Scientist: The target is a LysM peptidoglycan-binding domain-containing protein from Bacillus. Target sequence: MKKFIATMSLGLMLTLGFSGVQLADAASNVVIKKGDTLYSIANKNKMTVEDLKLVNGLKSNKIYAGKSLKVKDTNEIVIKKGDTLFSLAKKYKTSVTKLKEMNHLKDNKIYVGQILQVHPDLVIKIKKGDTLYSIAKKYKTTVADLKELNNLKSNKIYTGQTLIIKEKE
Starting binder, a 66-residue minibinder: MKIKVSINEEDPTFYKVELDGEPFVDVFYDEESGELFYAAMDPKRKLSPEQWAEVEKAVREFIASQ

Backbone model:
């Protein structure tokens, strides 16, 4: 299933990008397919059904093909009642400053159901002998995800090129 | 807007903030940084920047009085 990267998350804004606004905040969207359940979508995205409902404001398990659901990626968590940036920074062995930078937060206010990036994206420089396959294996991701994240049209990579990596568990 | 701040007796590392008699948010004060860290809030309960300034002032005044 291809994650549909919607340009905007609801709750947070923007954006940035460089030439073209490429809106990823801390979340992505998936399109519900015929036969999907909240359970199957949650499992595929390493979420609980409870968290998937919380992120999307769902009060029941009813979903409809063609609609979108907001999901988290591996480097993200779902904010729950009682969380603070302080406690999350300790839990994920980072700092409040880094959490705020990764998530473009201007203050210490967070909200239940918000998706928060807690691990930074990795940036590596391609070295002689690297392939997208070997890099994907090393960082526990896929060639397809690397190409999408870096807007690559082919499997060709070059020494000195940089790649952005979202490490999967 | 009526702001009441008190110590959370169930977890004294937190201060409770009530707005107009209703629970709003628990707040952790980090003495080392001097910063306030708000526990995750209901996204449907938004305050204006001016209202937030009132809340923060009330919390800091309460902390200073302890």
């Amino acid at each position: 299933m291809k994650k549909f990267i919607a340009t905007m998350s609801l709750g947070l804004m923007l954006t940035l990008g460089f030439s073209g606004v490429q809106l990823a905040d801390a979340a992505s969207n998936v399109v519900i397919k015929k036969g999907d359940t909240l359970y199957s979508i949650a499992n595929k995205n390493k979420m609980t059904v409870e968290d998937l409902k919380l992120v999307n404001g769902l009060k029941s398990n009813k979903i409809y093909a063609g609609k979108s659901l907001k999901v988290k990626d591996t480097n993200e968590i779902v904010i729950k009642k009682g969380d603070t940036l302080f406690s999350l920074a300790k839990k994920y062995k980072t700092s409040v400053t880094k959490l705020k930078e990764m998530n473009h937060l201007k203050d210490n206010k967070i909200y239940v159901g918000q998706i928060l990036q807690v691990h930074p994206d990795l940036v590596i420089k391609i070295k002689k002998g690297d392939t997208l396959y070997s890099i994907a294996k090393k960082y526990k991701t896929t060639v397809a995800d690397l190409k999408e994240l870096n807007n690559l049209k082919s499997n060709k990579i070059y020494t000195g090129q940089t790649l952005i990596i979202k490490e999967k568990e | 807007m009526k702001i009441k701040v008190s110590i959370n007796e169930e977890d004294p590392t937190f201060y409770k903030v009530e707005l107009d008699g209703e629970p709003f948010v628990d707040v952790f004060y980090d003495e080392e940084s001097g910063e306030l860290f708000y526990a995750a809030m209901d996204p449907k309960r938004k305050l204006s920047p001016e209202q937030w300034a009132e809340v923060e002032k009330a919390v800091r005044e309460f902390i200073a009085s302890q």
Every structure and every change in binding discussed here comes from a computational model's prediction, not from an experiment. The first candidate carries P43V. In the baseline, the binder's P43 sits in the loop after strand 4 and rests against the target's Y111. What does valine do there?

Colleague: It is inferior by the score, so the baseline stays as it is. The model no longer settles on a reliable placement for the binder, which leaves no new contacts to read. Valine is also hydrophobic, so lost greasiness can't be the explanation. Proline's stiffness may help hold this loop, but that is only a guess.

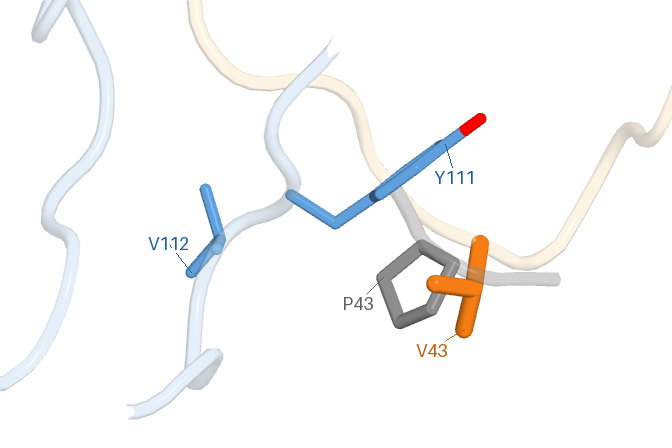
Close-up of P43V, with the old side chain in gray, the new one in orange and the target's Y111 and V112 in blue. Only one of the repeated predictions is pictured each time, with dashes for its possible hydrogen bonds; the text goes by what most predictions agree on, which may be fewer bonds.

Scientist: Next is F37Q, in strand 4 of the binder. F37 touches more of the target than any other binder residue: T84, L85, F86, V96 and N108. Can glutamine take over?

Colleague: The modelled interface deteriorates, and F37 is kept. With glutamine, the predicted complex has no dependable arrangement. The likely reason is polarity: L85, F86 and V96 are hydrophobic, and glutamine's amide is a poor partner for them.

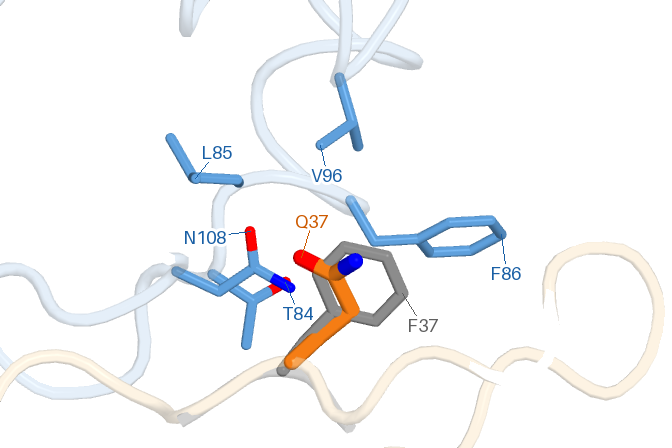
Close-up of F37Q, with the target's T84, L85, F86, V96 and N108.

Scientist: The third candidate pairs two mutations in the same strand, E35D and Y38D. The binder's E35 hydrogen-bonds to the target's N108, and its Y38 lies against the target's K109.

Colleague: The pair is predicted to destabilize the complex, and the baseline is unchanged. Neither aspartate has a contact that can be trusted. E35D keeps the charge on a shorter side chain, while Y38D gives up a whole aromatic ring, which looks like the greater loss. Since the two were changed together, the blame can't be divided.

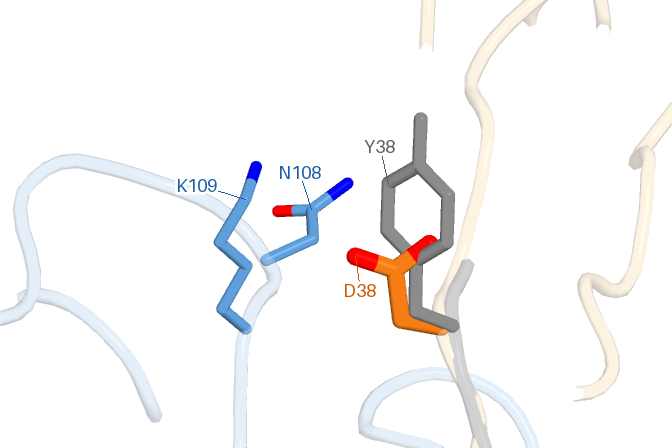
Close-up of Y38D, with the target's N108 and K109.

Scientist: Another pair: F37L and Y38W. F37 still covers the target's T84, L85, F86, V96 and N108, and Y38 still covers K109.

Colleague: This one underperforms in silico, so both original residues remain. Again the model gives no firm pose. Leucine is hydrophobic but smaller than phenylalanine and has no ring, whereas tryptophan is aromatic but bulkier than tyrosine. Either change in size could upset the fit, and the pair doesn't show which one does.

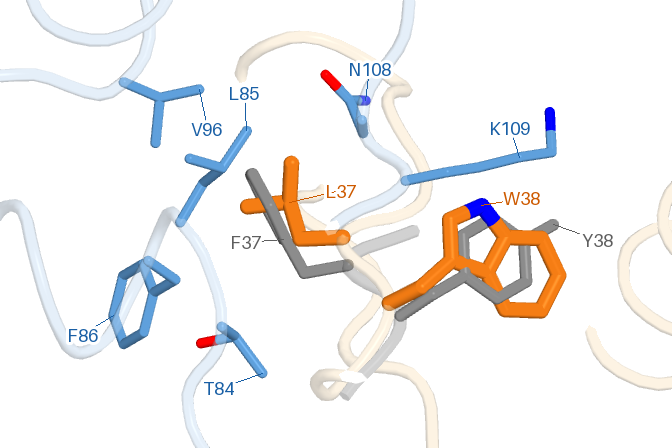
Close-up of F37L and Y38W, with the target's T84, L85, F86, V96, N108 and K109.

Scientist: Then Y38V, alone this time. The tyrosine's partner is the target's K109.

Colleague: Inferior by the score, and Y38 stays. The binder's predicted position becomes uncertain, so valine has no contact worth reporting. Here the result does belong to position 38. Valine lacks the ring that can lie along a lysine side chain, and it is much smaller, so it probably leaves K109 poorly covered.

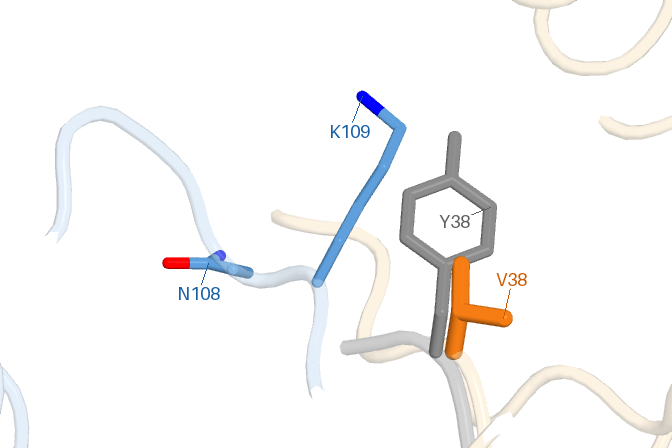
Close-up of Y38V, with the target's N108 and K109.

Scientist: W52D moves to helix 1 of the binder, where W52 also lies against the target's K109. Aspartate would put a negative charge near a positive lysine. Is that a fair exchange?

Colleague: Not by this prediction: the modelled interface deteriorates, and W52 is retained. No salt bridge can be claimed, because the model doesn't place the altered binder with confidence. Opposite charge apparently doesn't make up for the broad aromatic surface that is lost.

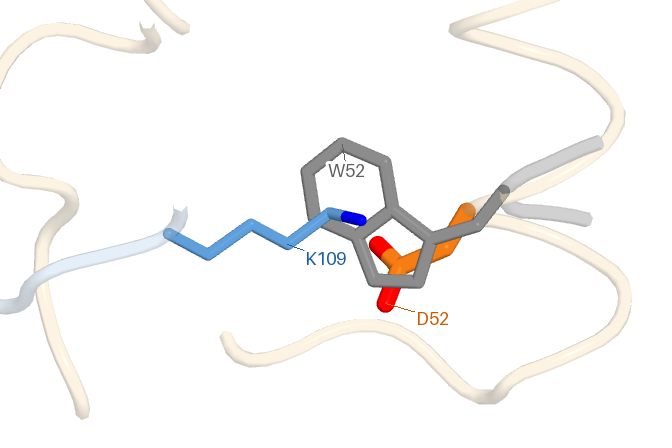
Close-up of W52D, with the target's K109.

Scientist: Now L36A with Y38Q. The binder's L36 makes a hydrogen bond to the target's N108 through its backbone, and Y38 contacts K109.

Colleague: Together they are predicted to destabilize the complex, and the baseline holds. Neither new residue has a dependable contact. Glutamine removes the ring at 38, in line with what Y38V showed. How much L36A adds is unknown, since it wasn't tried by itself.

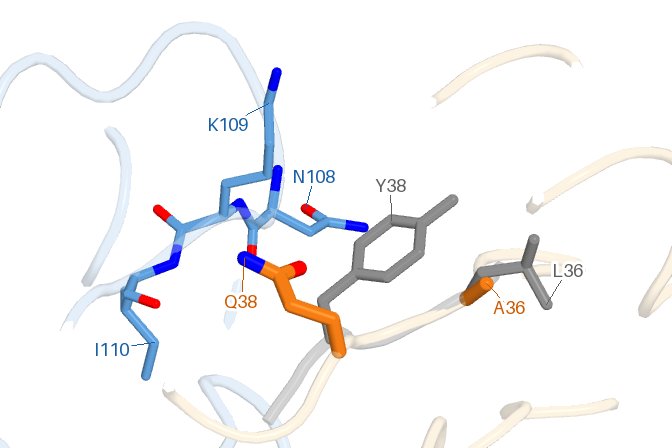
Close-up of L36A and Y38Q, with the target's N108, K109 and I110.

Scientist: Back to position 37 with F37M. The phenylalanine it replaces reaches the target's T84, L85, F86, V96 and N108.

Colleague: It performs on a par with the baseline in silico, so F37 is kept. Methionine holds on to F86, V96 and N108 but loses T84 and L85. Elsewhere, the binder's K44 now sits near the target's K59, two positive charges that should repel. Methionine is long and hydrophobic, which probably lets it fill much of the space that phenylalanine fills.

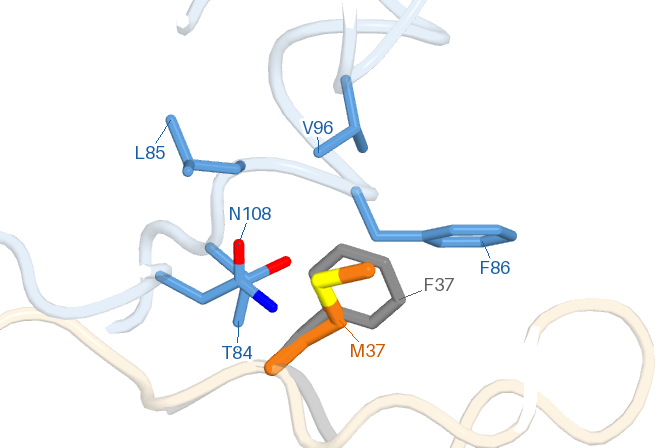
Close-up of F37M, with the target's T84, L85, F86, V96 and N108.

Scientist: The next mutation is A40V, at the far end of strand 4. In the baseline, A40 pairs backbone to backbone with the target's D83 and touches I110, Y111 and V112.

Colleague: This candidate outperforms the baseline in silico and replaces it. The backbone pairing shifts: V40 now bonds with the target's I110 and V112 while its side chain touches I110 and Y111. The binder's Y38 gains backbone hydrogen bonds with N108 and I110, and F14 reaches G82. There is a cost, as M41 loses its contacts with K109 and Y111 and its backbone bond with I110. Valine offers more hydrophobic surface than alanine and is at home in strands, which may favor the new pairing.

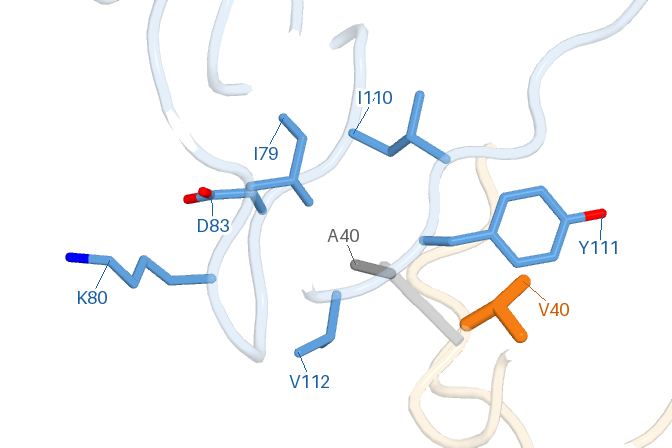
Close-up of A40V, with the target's I79, K80, D83, I110, Y111 and V112.

Scientist: With V40 in the baseline, F37V is tried. F37 has the same five target neighbors as before.

Colleague: Inferior by the score, so F37 stays. The model moves the binder to a different place, where V37 touches the target's L122 and I124 instead. Valine is hydrophobic but short, and probably fills too little of the original site to hold the binder there.

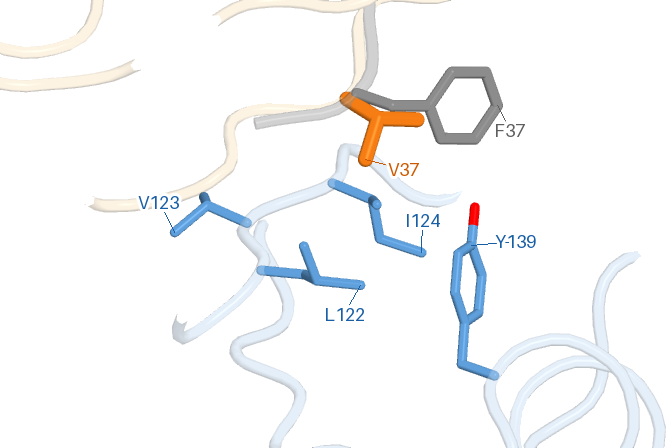
Close-up of F37V, with the old binder laid onto the new pose and the target's L122, V123, I124 and Y139.

Scientist: V40M tests the newly introduced valine, which pairs with the target's I110 and V112 and touches I110 and Y111. Would a longer hydrophobic side chain do more?

Colleague: It is far inferior by the score, and V40 remains. The model can't place this binder reliably. Methionine is hydrophobic too, so its extra length and flexibility are the likelier problem.

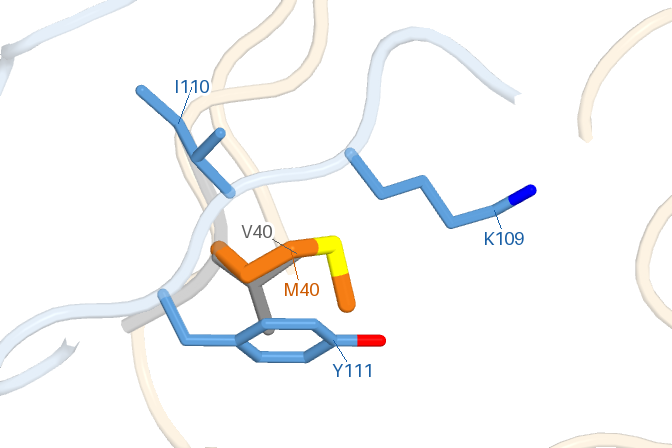
Close-up of V40M, with the target's K109, I110 and Y111.

Scientist: Y38L comes next. In the current baseline, Y38 bonds through its backbone with the target's N108 and I110, and its side chain covers K109.

Colleague: The modelled interface deteriorates badly, and the tyrosine is kept. No trustworthy contacts remain for L38. Leucine is hydrophobic and larger than valine, yet it fails as well, which suggests that the aromatic ring matters here and not greasiness alone.

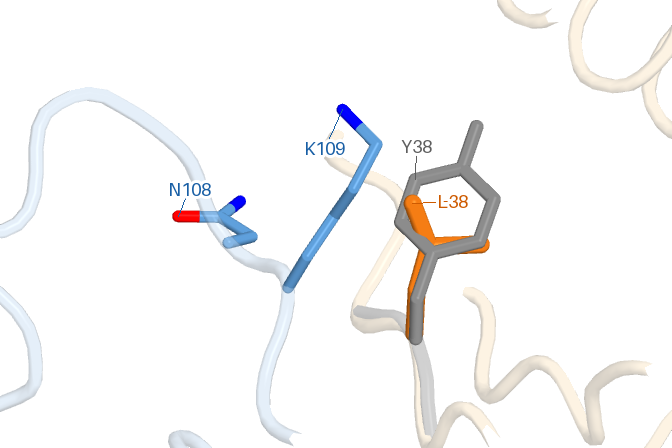
Close-up of Y38L, with the target's N108 and K109.

Scientist: Then L36D and F37L together. L36 offers a backbone hydrogen bond to the target's N108, and F37 fills the site formed by T84, L85, F86, V96 and N108.

Colleague: The pair is predicted to destabilize the complex strongly, so neither mutation is adopted. The model finds no secure pose. A new charge at 36 and a smaller, ringless side chain at 37 could each do harm, and this candidate can't separate them.

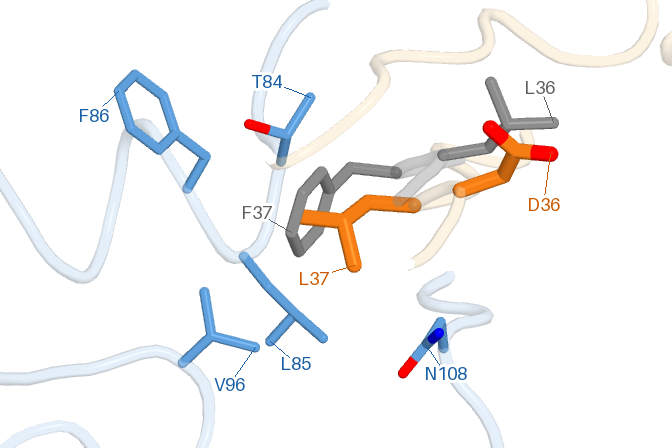
Close-up of L36D and F37L, with the target's T84, L85, F86, V96 and N108.

Scientist: D26W is in strand 3 of the binder. D26 has no steady contact with the target. What happens when a large aromatic residue goes there?

Colleague: It is far superior by the score, and W26 joins the baseline. The tryptophan now lies against the target's K81 and G82, so a position that was idle takes part in the interface. A broad ring can cover both a lysine's long side chain and a bare glycine, which probably accounts for the gain.

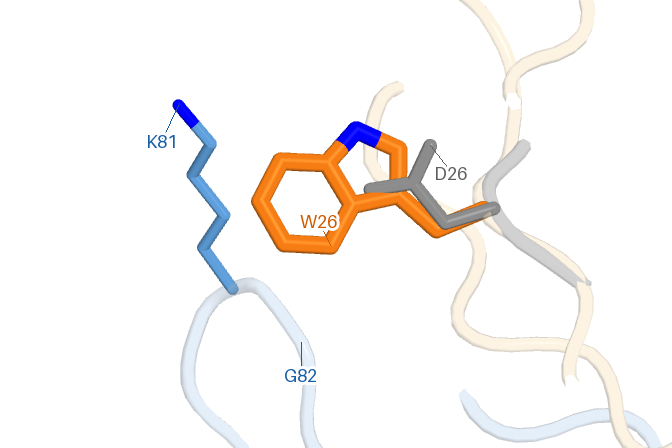
Close-up of D26W, with the target's K81 and G82.

Scientist: L36T follows. The leucine's only listed contact is the backbone hydrogen bond to the target's N108.

Colleague: The score barely separates the two, so L36 is retained. T36 keeps that same backbone bond, and the binder's E56 picks up a salt bridge with the target's K109, though with no clear overall benefit. Because the contact comes from the backbone, the side chain probably has some freedom here.

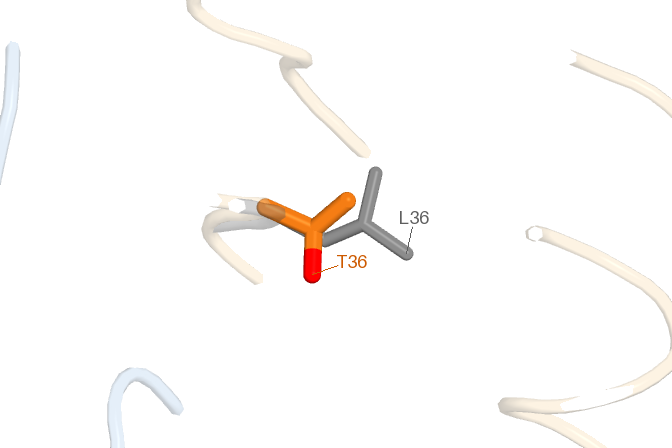
Close-up of L36T, where no target residue is close enough to be drawn.

Scientist: E35R reverses a charge. E35 hydrogen-bonds to the target's N108.

Colleague: It underperforms by a wide margin in silico, and E35 stays. With arginine, the predicted binding arrangement is no longer dependable. Arginine is longer and positively charged, and the target has a lysine, K109, right beside N108 in its chain, so repulsion may contribute.

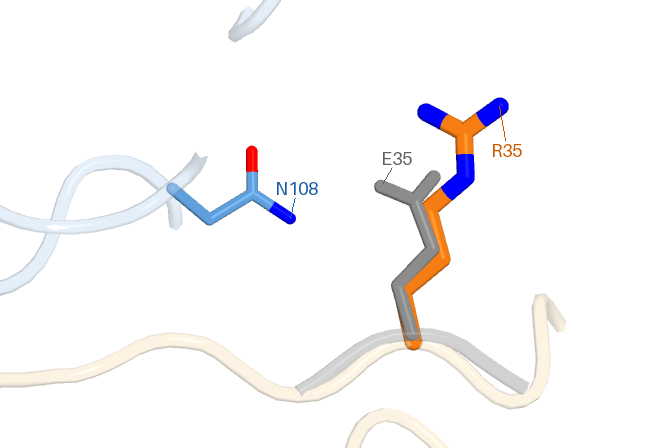
Close-up of E35R, with the target's N108.

Scientist: Now F28Y and P43V together. The binder's F28, in strand 3, rests on the target's F86, and P43 touches Y111. P43V failed alone on the starting design, but the baseline now has W26 and V40.

Colleague: This time the pair is predicted to stabilize the complex, and both mutations enter the baseline. Y28 still rests on F86 and V43 still meets Y111, while M41 loses a contact with the target's K81. The listed contacts don't explain the gain. F28Y may contribute, or the changed surroundings may now suit V43, and nothing here tells those apart.

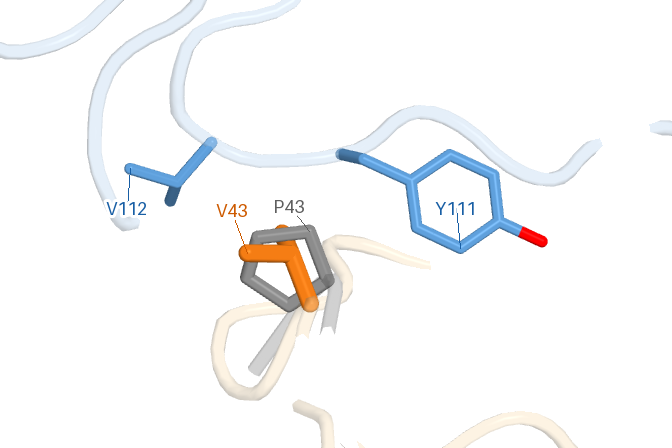
Close-up of P43V, with the target's Y111 and V112.

Scientist: Y28Q and A39R are next. Y28 sits on the target's F86, and A39, in strand 4, sits against G82.

Colleague: Far inferior by the score, so both residues stay. The model loses a credible pose. Glutamine gives up the aromatic partner for F86, and arginine brings bulk and positive charge to a spot near K81. Either could be responsible.

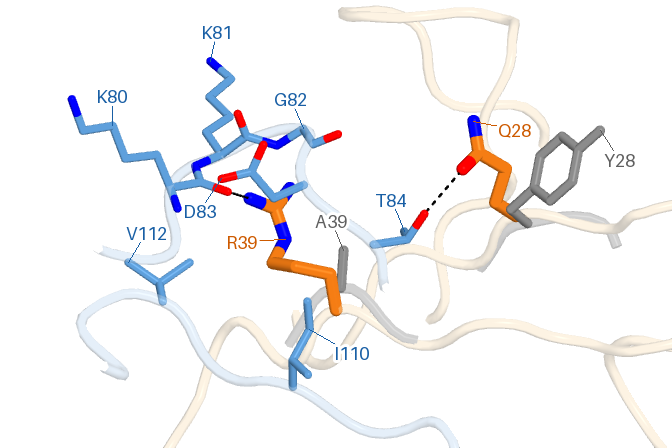
Close-up of Y28Q and A39R, with the target's K80, K81, G82, D83, T84, I110 and V112.

Scientist: And V40A, which restores the starting residue at 40. V40 pairs with the target's I110 and V112 and touches I110 and Y111.

Colleague: The modelled interface deteriorates sharply, and V40 is kept. No reliable contacts are left to describe. Alanine's smaller hydrophobic surface is the probable weakness, which agrees with the gain from A40V.

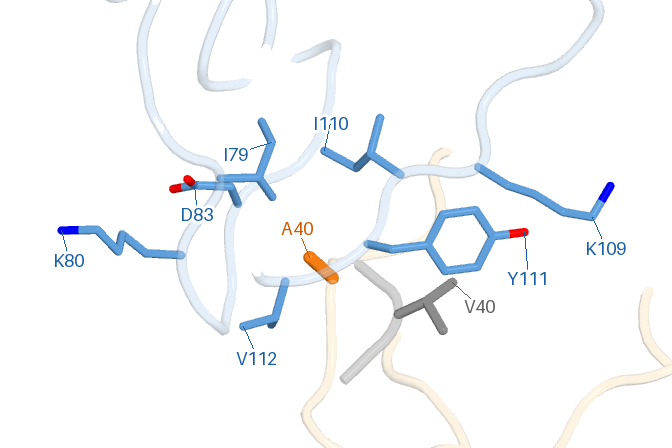
Close-up of V40A, with the target's I79, K80, D83, K109, I110, Y111 and V112.

Scientist: So which design stands as the overall best?

Colleague: The baseline with D26W, F28Y, A40V and P43V, which is far superior to the starting design by the score.
Best design: MKIKVSINEEDPTFYKVELDGEPFVWVYYDEESGELFYAVMDVKRKLSPEQWAEVEKAVREFIASQ

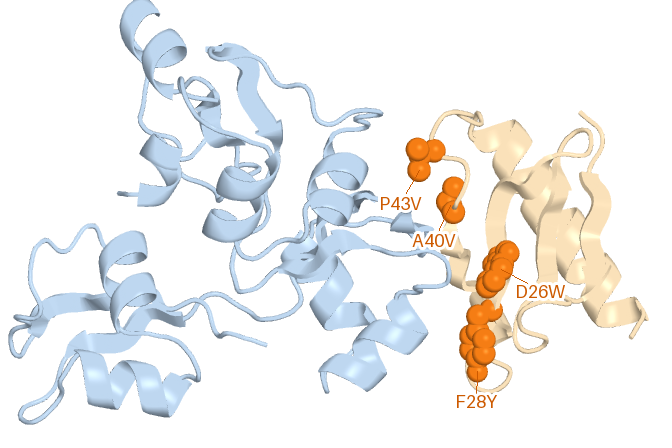
The whole final complex, with the target in pale blue, the binder in pale orange and the side chains that differ from the start as orange spheres.

Scientist: What does this target seem to want from a binder?

Colleague: The predictions favor a strand 4 that pairs with the target's N108 to V112 stretch and has a large hydrophobic residue at its center. At 37, phenylalanine serves best, methionine is about equal, and valine and glutamine fall short; leucine failed only in company, so it remains open. At 38, tyrosine is favored over valine and leucine, while aspartate, glutamine and tryptophan were tried only in pairs. At 40, valine is preferred to both the smaller alanine and the longer methionine.

Around that core, the target's lysines favor aromatic cover: W26 on K81 and W52 on K109. An aromatic residue at 28 suits F86, though tyrosine's advantage over phenylalanine isn't isolated. E35 should keep its negative charge, as arginine there does badly. Position 36 tolerates threonine, and 43 depends on its surroundings.

What to avoid is a polar or undersized residue at 37, loss of the ring at 38, and added positive charge near the target's lysines. Arginine at 39 is suspect too, though it was tested only alongside Y28Q. One blemish remains in the best design: the binder's K44 still sits near the target's K59, and no candidate changes it.